The target is the PTS EIIB type-1 domain of the beta-glucoside-specific EIIBCA component from Dickeya chrysanthemi, part of a bacterial sugar uptake system. The site spans helices and adjoining loops on a largely polar surface, and the binder is a 125-residue nanobody (VHH).

Target sequence: MNYETLASEIRDGVGGQENIISVIHCATRLRFKLRDNTNANADALKNNPGIIMVVESGGQFQVVVGNQVADVYQALLSLDGMARFS

Starting binder: EVQLVESGGGLVQPGGSLRLSCAASGFSLYFYNLYWVRQAPGKGLEWVSEINGSSGETKYPQSVRGRFTISRDNAKNTLYLQMNSLRPEDTAVYYCAKKTAYPSGDLVPGVRIVRGQGTLVTVSS

The predicted pose of the binder on its target:
């Protein structure tokens, strides 16, 4: 299963690595803290079939990807410039 | 690794046309707001067009409306500016640009950007 494309689209959809303060994951969601939520393109993310939903709550920008979230998170951290968020 | 490389500038007579291109790499244009900005000699940066990469919605200031058209090709990851009815006051270095969250980005009204190295457009008889 190749999650590299989904991870790169999530990185771009949240406004790129420069917009990410931190990212963690839970059981089904990536949880981003972003510098500016208006730099994110939530509509483009919602159109991605690998993304179940996008939620802005509690000061977080959340991308729900489902049970494969750990694999998507690892793919995200493997993208160029993203290892610093581990 | 974000790169923006502009091309297509040159010398053109008043009333002429040019098409600028910007090859983007390290990111997908689809997800971002993209811009053309220009800097005339001795002046600050001036915004001249904007496009939403996903929706394709465009915006222009009055100084260029009806003469300039921004477009993009998401499959080629390339941004374009068609400039028609060029005037001597359009002489400037033209940059394509991406909205950035970095505080070090250049500031064009309300938006921080990162830009390429630019392409010179000279409109002169």
């Amino acid at each position: 299963m190749n999650y590299e494309t989904l991870a790169s689209e999530i990185r771009d959809g949240v406004g790129g690595q420069e917009n990410i303060i931190s990212v963690i994951h839970c059981a089904t969601r990536l949880r981003f803290k972003l510098r500016d939520n208006t730099n994110a393109n939530a509509d483009a993310l919602k159109n991605n079939p690998g993304i179940i939903m996008v939620v802005e709550s509690g000061g977080q920008f959340q991308v729900v990807v489902g049970n494969q979230v750990a694999d998507v998170y690892q793919a995200l951290l493997s993208l160029d410039g993203m290892a610093r968020f581990s | 690794e974000v790169q923006l490389v502009e091309s297509g500038g040159g010398l053109v007579q008043p009333g002429g046309s040019l098409r600028l291109s910007c090859a983007a790499s390290g990111f997908s244009l689809y997800f971002y707001n993209l811009y053309w900005v220009r800097q005339a000699p001795g002046k600050g940066l001036e915004w001249v067009s904007e496009i939403n990469g996903s929706s394709g919605e465009t915006k222009y200031p009055q100084s260029v409306r009806g003469r300039f058209t921004i477009s993009r090709d998401n499959a080629k990851n390339t941004l374009y500016l068609q400039m028609n009815s060029l005037r001597p006051e359009d002489t400037a270095v033209y940059y394509c640009a991406k909205k950035t969250a970095y505080p070090s980005g250049d500031l064009v009204p309300g938006v921080r950007i990162v830009r390429g190295q630019g392409t010179l457009v000279t409109v002169s008889s």

Numbering runs sequentially along each chain and follows no antibody scheme. All structures and binding outcomes here are predicted, not measured. Each step mutates the running best and is compared with it.

## Step 1: Position 30

Q: What does Tyr30Thr in CDR1 do to the starting design?

A: Predicted affinity probably decreases, so Tyr30 stays. Its ring rests against target Ala44, which the shorter threonine may not reach, though the variant cannot be placed reliably on the target.

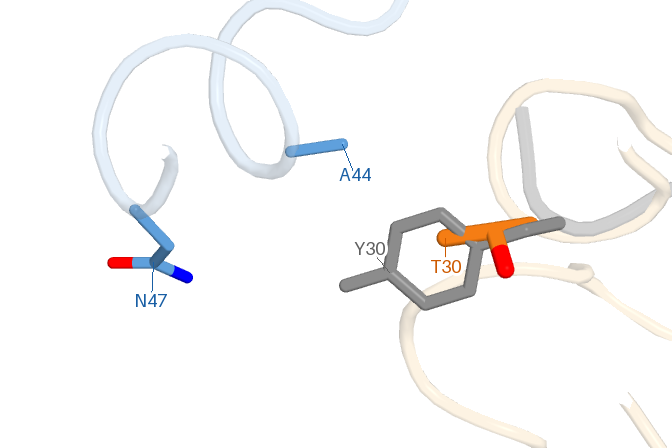
Tyr30Thr, with the old side chain in gray, the new one in orange, and target Ala44 and Asn47 in blue. Here and below, any dashes link polar atoms that lie close in one sampled model; only those that persist from model to model count as bonds in the text.

## Step 2: Position 54

Q: How does Ser54Gly in CDR2 fare?

A: Computed binding goes down. Ser54 hydrogen-bonds to target Asn41, while the variant has no dependable binding pose. Glycine removes the hydroxyl and loosens the backbone, and either could matter.

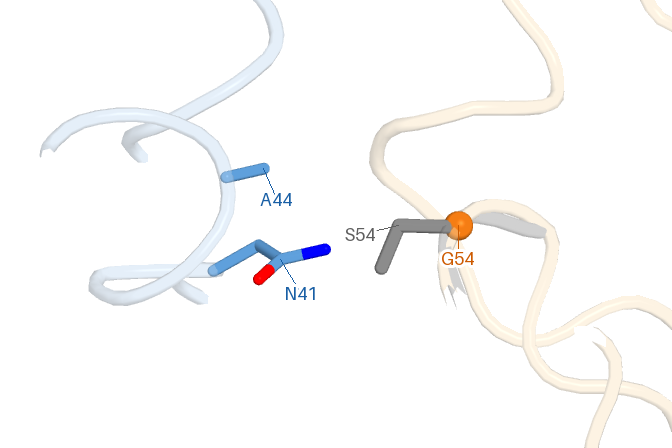
Ser54Gly laid onto the earlier pose, near target Asn41 and Ala44.

## Step 3: Positions 26, 32 and 101

Q: What follows from Gly26Tyr + Tyr32Ile + Ala101Tyr, across CDR1 and CDR3?

A: The set is expected to reduce affinity. Beforehand, Gly26 grazes target Arg11, and Ala101 nestles against target Glu18, Asn19 and Arg35. Tyr32 lies on target Asp12 and Gly15, hydrogen-bonding to Asp12 and the Gly16 backbone. The variant's placement is uncertain. Losing the ring at 32 or crowding 101 could be responsible, but the effects cannot be separated.

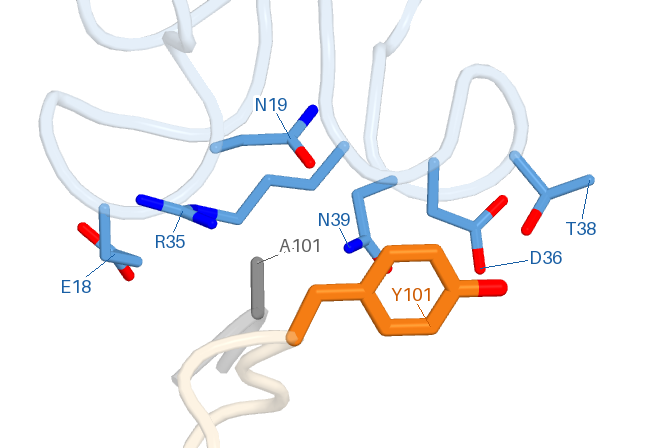
Ala101Tyr laid onto the earlier pose, among target residues including Glu18, Asn19 and Arg35.

## Step 4: Position 55

Q: What is the effect of Ser55Thr in CDR2?

A: Predicted affinity increases, and Thr55 joins the running best. Threonine adds a methyl group while keeping a hydroxyl. Neither residue touches the target consistently here, so the contacts do not explain the gain.

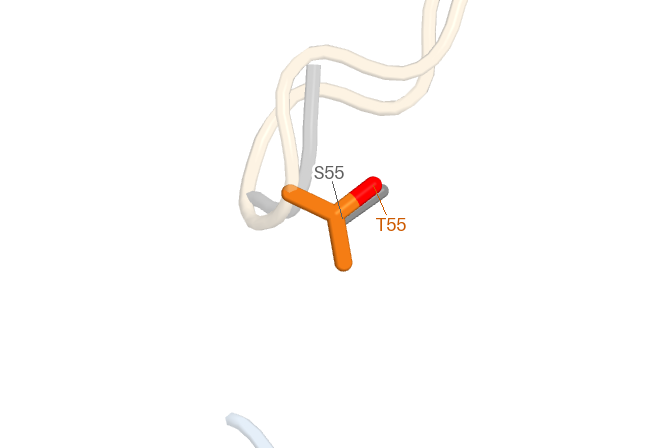
Ser55Thr, with no target residue close enough to be drawn.

## Step 5: Position 101

Q: How does the design respond to Ala101Gly in CDR3?

A: Computed binding goes down sharply. Alanine fits against target Glu18, Asn19 and Arg35, whereas glycine only skims these and Asn39. Binder Thr100 gains a backbone hydrogen bond to target Asn39, but this apparently cannot make up for the missing methyl group. Ala101 stays.

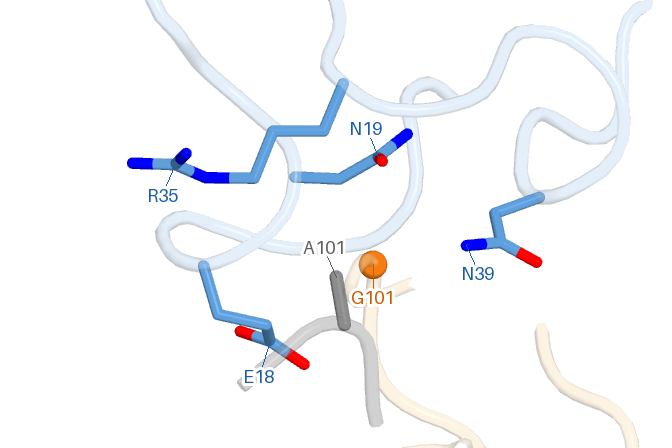
Ala101Gly beside target Glu18, Asn19, Arg35 and Asn39.

## Step 6: Positions 28, 31 and 100

Q: What comes of Ser28His + Phe31Gln + Thr100Gln, in CDR1 and CDR3?

A: Predicted affinity decreases greatly, and no reliable complex emerges. In the running best, the Ser28 backbone hydrogen-bonds to target Asp12, and Thr100 brushes target Glu18. Phe31 covers target Glu9, Asp12, Gly13 and Ala44, and its backbone bonds to Asn41. Losing that broad aromatic contact is a plausible cause, though this step does not isolate it.

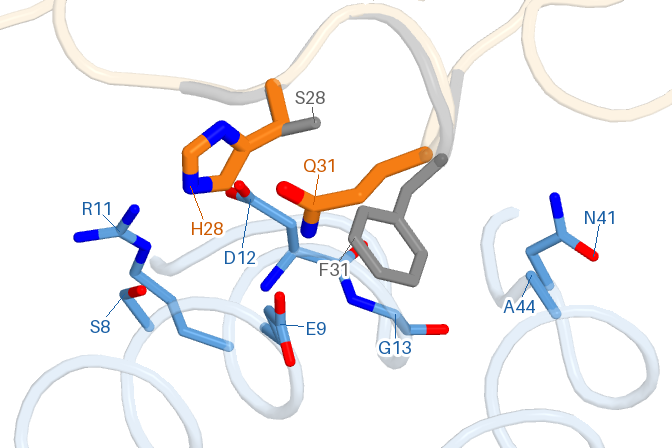
Phe31Gln + Ser28His laid onto the earlier pose, near target residues including Glu9, Asp12, Gly13 and Ala44.

## Step 7: Position 27

Q: What does Phe27Tyr in CDR1 do?

A: Computed binding is essentially unchanged, and Phe27 is kept. Both rings make only glancing contact with target Arg11 and Asp12, and the added hydroxyl seems to find no partner.

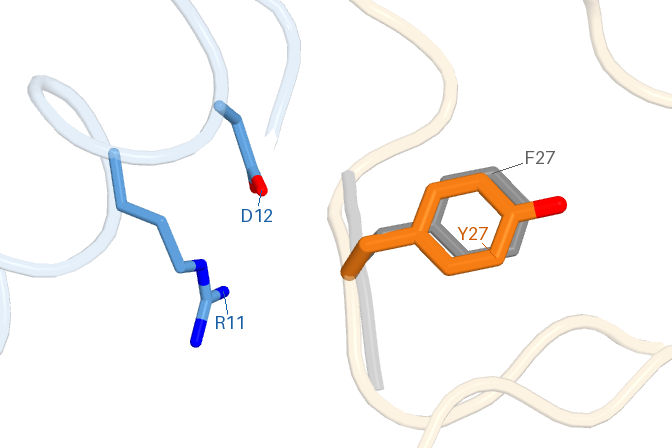
Phe27Tyr next to target Arg11 and Asp12.

## Step 8: Positions 32, 54 and 102

Q: How does Tyr32Phe + Ser54Asn + Tyr102Thr fare, with a mutation in each CDR?

A: The set is expected to enhance affinity, and all three mutations are carried forward. Phe32 still lies against target Asp12 and Gly15, without the tyrosine's hydrogen bonds to Asp12 and the Gly16 backbone. Position 54 trades a hydrogen bond to target Asn41 for packing against Ala44. Thr102 hardly reaches target Glu18, on which Tyr102 rested.

These contacts, mostly losses, do not explain the gain, and no single mutation can take the credit.

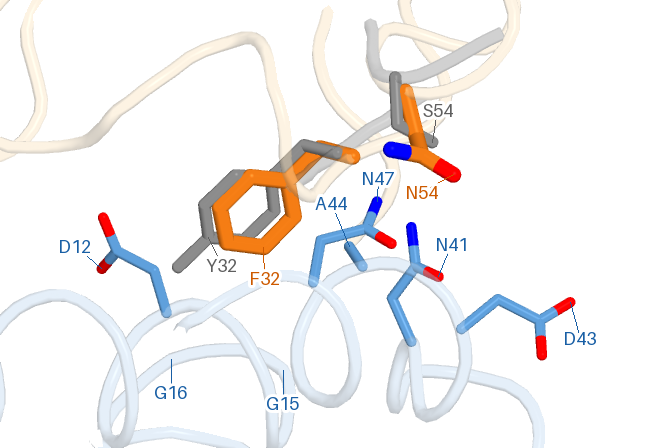
Tyr32Phe + Ser54Asn, with target residues including Asp12, Gly15, Asn41 and Ala44.

## Step 9: Position 31

Q: What happens with Phe31Val in CDR1?

A: Predicted affinity decreases steeply. Phe31 spreads over target Glu9, Asp12, Gly13 and Ala44, while the valine variant has no well-defined pose. Glycine and alanine leave room for a flat ring to lie close to a helix, and valine, although hydrophobic, is probably too short to fill it.

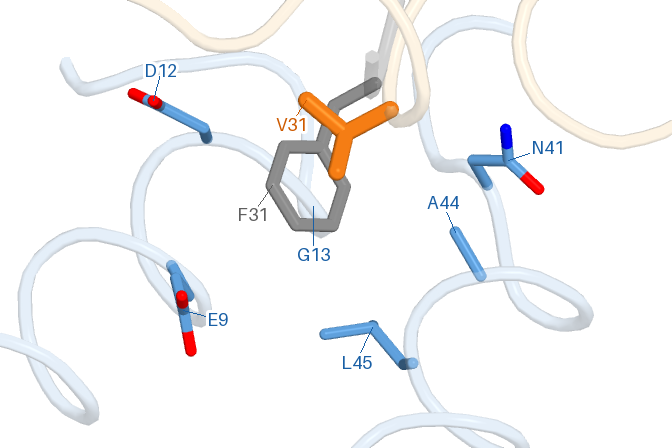
Phe31Val among target residues including Glu9, Asp12, Gly13 and Ala44.

## Step 10: Position 100

Q: What is the result of Thr100Lys in CDR3?

A: Computed binding goes down a long way, and the binder's placement becomes unreliable. Thr100 only brushes target Glu18 and Asn39, so lost contacts explain little. Lysine might seem a match for the glutamate, but its length or a further positive charge beside binder Lys98 and Lys99 may disturb the loop.

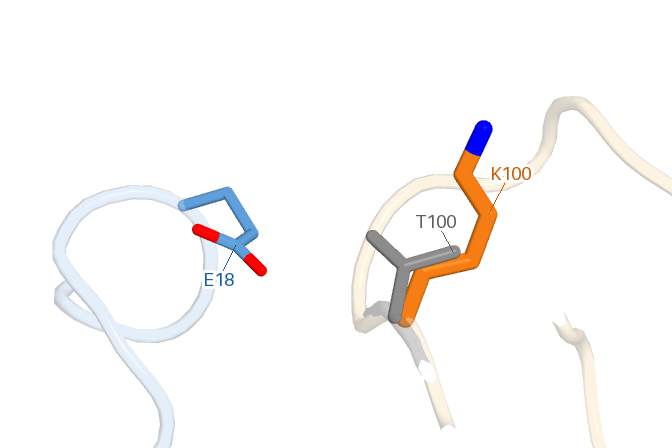
Thr100Lys near target Glu18.

## Step 11: Position 54

Q: How does Asn54Arg in CDR2 compare with the running best?

A: It is expected to reduce affinity, so Asn54 stays. Arginine keeps the contact with target Ala44 and adds packing and a salt bridge with Asp43. The cost of ordering a long, charged side chain and stripping water from it may outweigh that pairing.

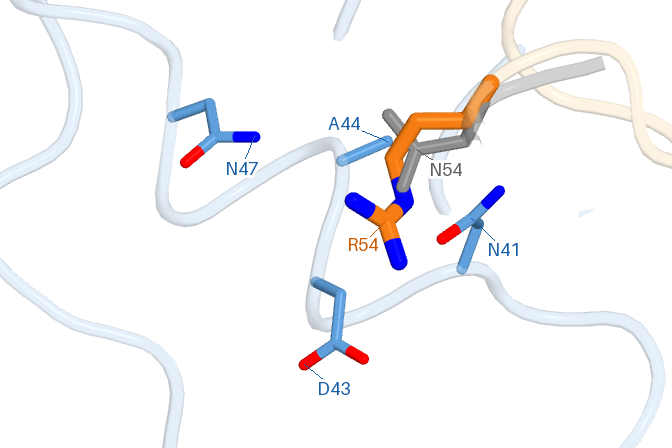
Asn54Arg with target Asn41, Asp43, Ala44 and Asn47.

## Step 12: Position 30

Q: What follows from Tyr30Arg in CDR1?

A: Predicted affinity holds about level, and Tyr30 is retained. The tyrosine now touches target Ala44 and hydrogen-bonds to Asn47, whereas arginine forms a salt bridge with target Glu9. This looks like an even trade between long side chains, with partners that the earlier threonine may have been unable to reach.

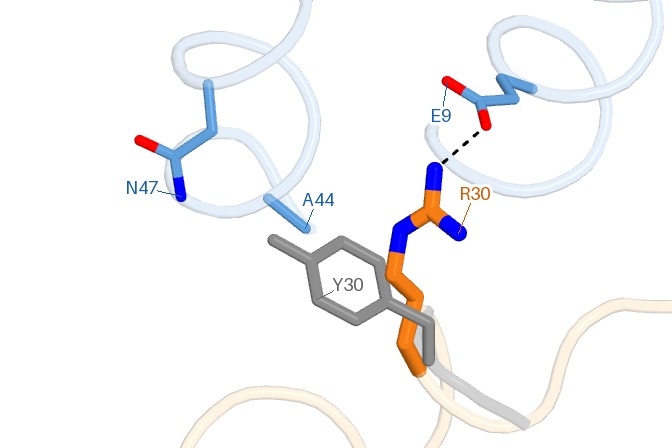
Tyr30Arg with target Glu9, Ala44 and Asn47.

## Step 13: Positions 27, 31 and 101

Q: What does Phe27Asp + Phe31Leu + Ala101Val do, across CDR1 and CDR3?

A: Computed binding goes down heavily, with no trustworthy pose for the variant. Phe27 grazes target Asp12, which could repel an aspartate. Leucine lacks the flat ring that covers target Glu9, Asp12, Gly13 and Ala44, and valine may crowd target Glu18 and Asn19 where alanine fits. Any of these could contribute.

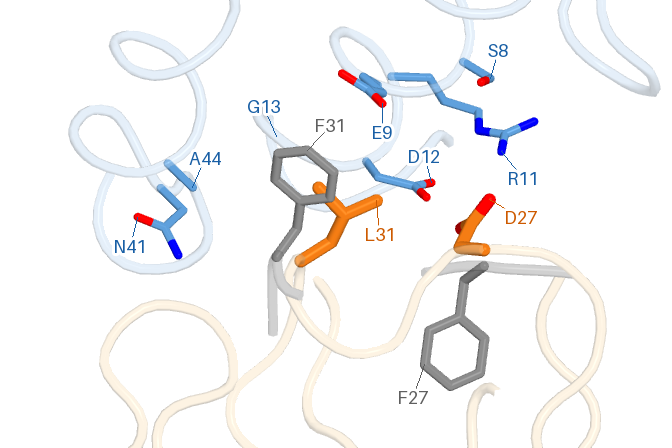
Phe31Leu + Phe27Asp laid onto the earlier pose, near target residues including Glu9, Arg11, Asp12 and Ala44.

## Step 14: Position 54

Q: How does Asn54Lys in CDR2 fare?

A: It is expected to reduce affinity greatly. Asn54 sits against target Ala44, but the lysine variant cannot be positioned with any certainty. As with arginine, a long, positive side chain seems a poor fit despite the nearby target Asp43.

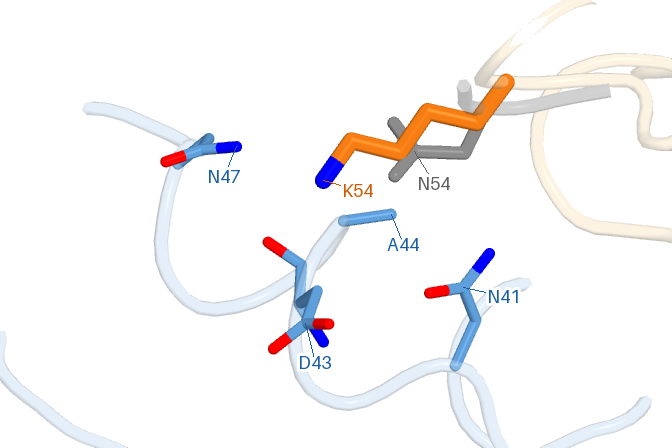
Asn54Lys beside target Asn41, Asp43, Ala44 and Asn47.

## Step 15: Position 101

Q: What does Ala101Gly in CDR3 do in the present running best?

A: Predicted affinity again decreases sharply. Alanine rests on target Glu18 and Asn19, and this time the glycine variant lacks a dependable pose. The same loss in two backgrounds suggests that the methyl group supplies close packing, loop restraint or both.

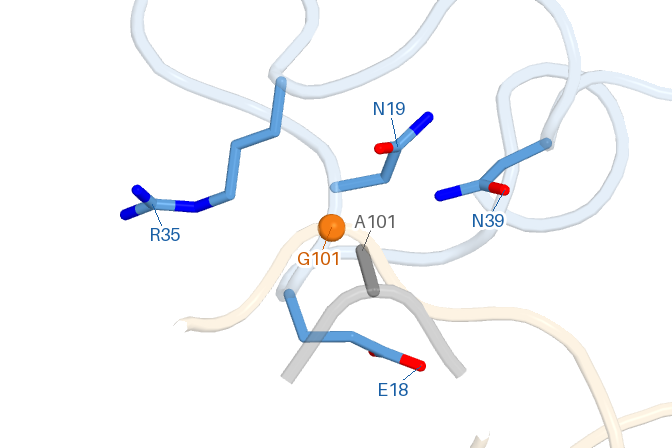
Ala101Gly near target Glu18, Asn19, Arg35 and Asn39.

## Step 16: Position 54

Q: What happens with Asn54Glu in CDR2?

A: Computed binding goes down steeply. The asparagine's contact with target Ala44 gives way to an uncertain pose. Target Asp43 may repel glutamate, but since arginine and lysine also lose, excess length or charge of either sign is the more consistent explanation.

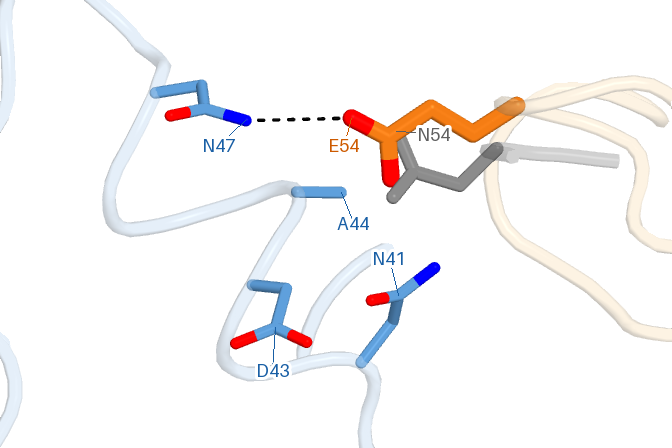
Asn54Glu near target Asn41, Asp43, Ala44 and Asn47.

## Step 17: Position 99

Q: What is the effect of Lys99His in CDR3?

A: Predicted affinity decreases, so Lys99 stays. Lysine hydrogen-bonds to target Asn39, whereas histidine leans on that residue and bonds to the target's Gly15 backbone.

The binder also shifts. Its Phe32 backbone gains a hydrogen bond to target Asn41, and its Asn52 bonds to target Asn41 and Asp43. Meanwhile binder Ser28, Tyr30 and Phe31 lose their contacts with target Asp12, Ala44 and Gly13, respectively. The flexible lysine may suit this spot better than a ring, but the contacts alone do not settle why.

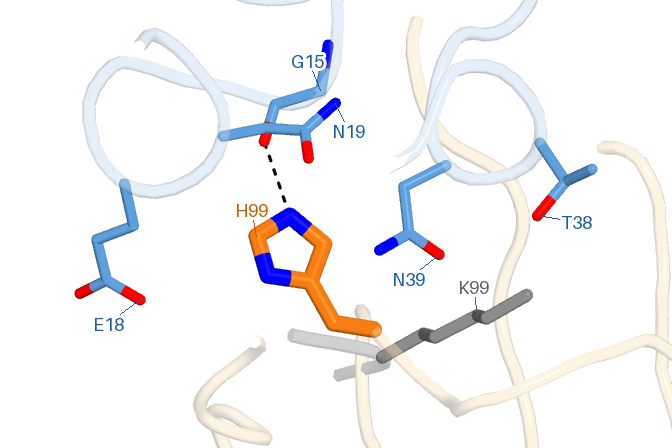
Lys99His with target Gly15, Glu18, Asn19, Thr38 and Asn39.

## Step 18: Position 32

Q: How does the design respond to Phe32Lys in CDR1?

A: The mutation is expected to reduce affinity by a wide margin. Phe32 lies over target Asp12 and Gly15, and no convincing complex appears with lysine. This patch seems to prefer a flat ring to a charge partner for the aspartate.

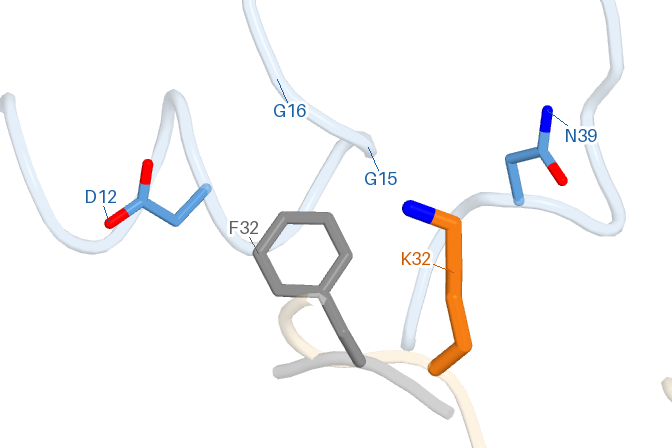
Phe32Lys beside target Asp12, Gly15, Gly16 and Asn39.

## Step 19: Position 33

Q: What comes of Asn33Phe in CDR1?

A: Computed binding goes up, and Phe33 enters the running best. Asn33 has no consistent target contact, whereas the ring presses against target Asn41. Binder Asn52 gains hydrogen bonds to target Asn41 and Asp43, and binder Asn54 bonds to target Asn47. Binder Ser28, Tyr30 and Phe31 give up their contacts with target Asp12, Ala44 and Gly13, respectively.

Much of this rearrangement also accompanies the loss with Lys99His, so the new ring contact, perhaps helped by the Asn47 bond, is the likelier source of the gain.

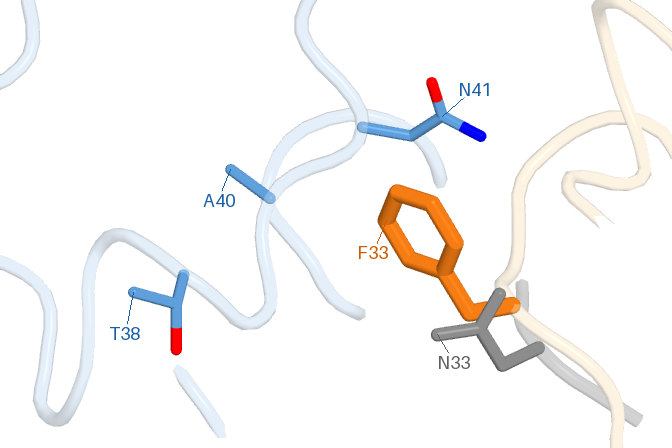
Asn33Phe with target Thr38, Ala40 and Asn41.

## What this target wants

The overall best design carries Tyr32Phe + Asn33Phe + Ser54Asn + Ser55Thr + Tyr102Thr. Its computed binding is far better than that of the starting design, and its interface is predicted with confidence.

Final binder: EVQLVESGGGLVQPGGSLRLSCAASGFSLYFFFLYWVRQAPGKGLEWVSEINGNTGETKYPQSVRGRFTISRDNAKNTLYLQMNSLRPEDTAVYYCAKKTATPSGDLVPGVRIVRGQGTLVTVSS

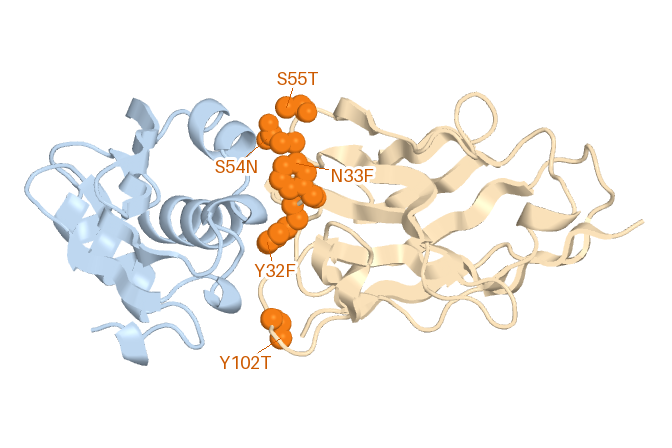
The whole final complex, with the target in pale blue, the binder in pale orange and the side chains that differ from the start as orange spheres.

The predictions favor an aromatic run in CDR1: Phe31 on target Glu9 and Asp12, Phe32 on target Asp12 and Gly15, and Phe33 on target Asn41. Binder positions 27 and 30 have some latitude, accepting tyrosine and arginine respectively.

In CDR2 they favor short, neutral, polar side chains. Asn52 hydrogen-bonds to target Asn41 and Asp43, Asn54 rests on target Asp43 and Ala44 while bonding to Asn47, and Thr55 now touches target Asp43.

In CDR3, Lys98, which was never varied, forms a salt bridge with target Glu18. Lys99 lies along target Asn39 and bonds to the Thr38 backbone. Compact residues follow: Thr100, whose backbone bonds to target Asn39, and Ala101, tucked against target Asn19 and Arg35.

The predictions argue against giving up the rings at binder positions 31 and 32, glycine at 54 or 101, histidine at 99, lysine at 100, and long, charged residues at 54. Although the site is rich in acidic residues, none of the added positive charges improves predicted affinity, so close fit appears to matter more here than extra charge pairing.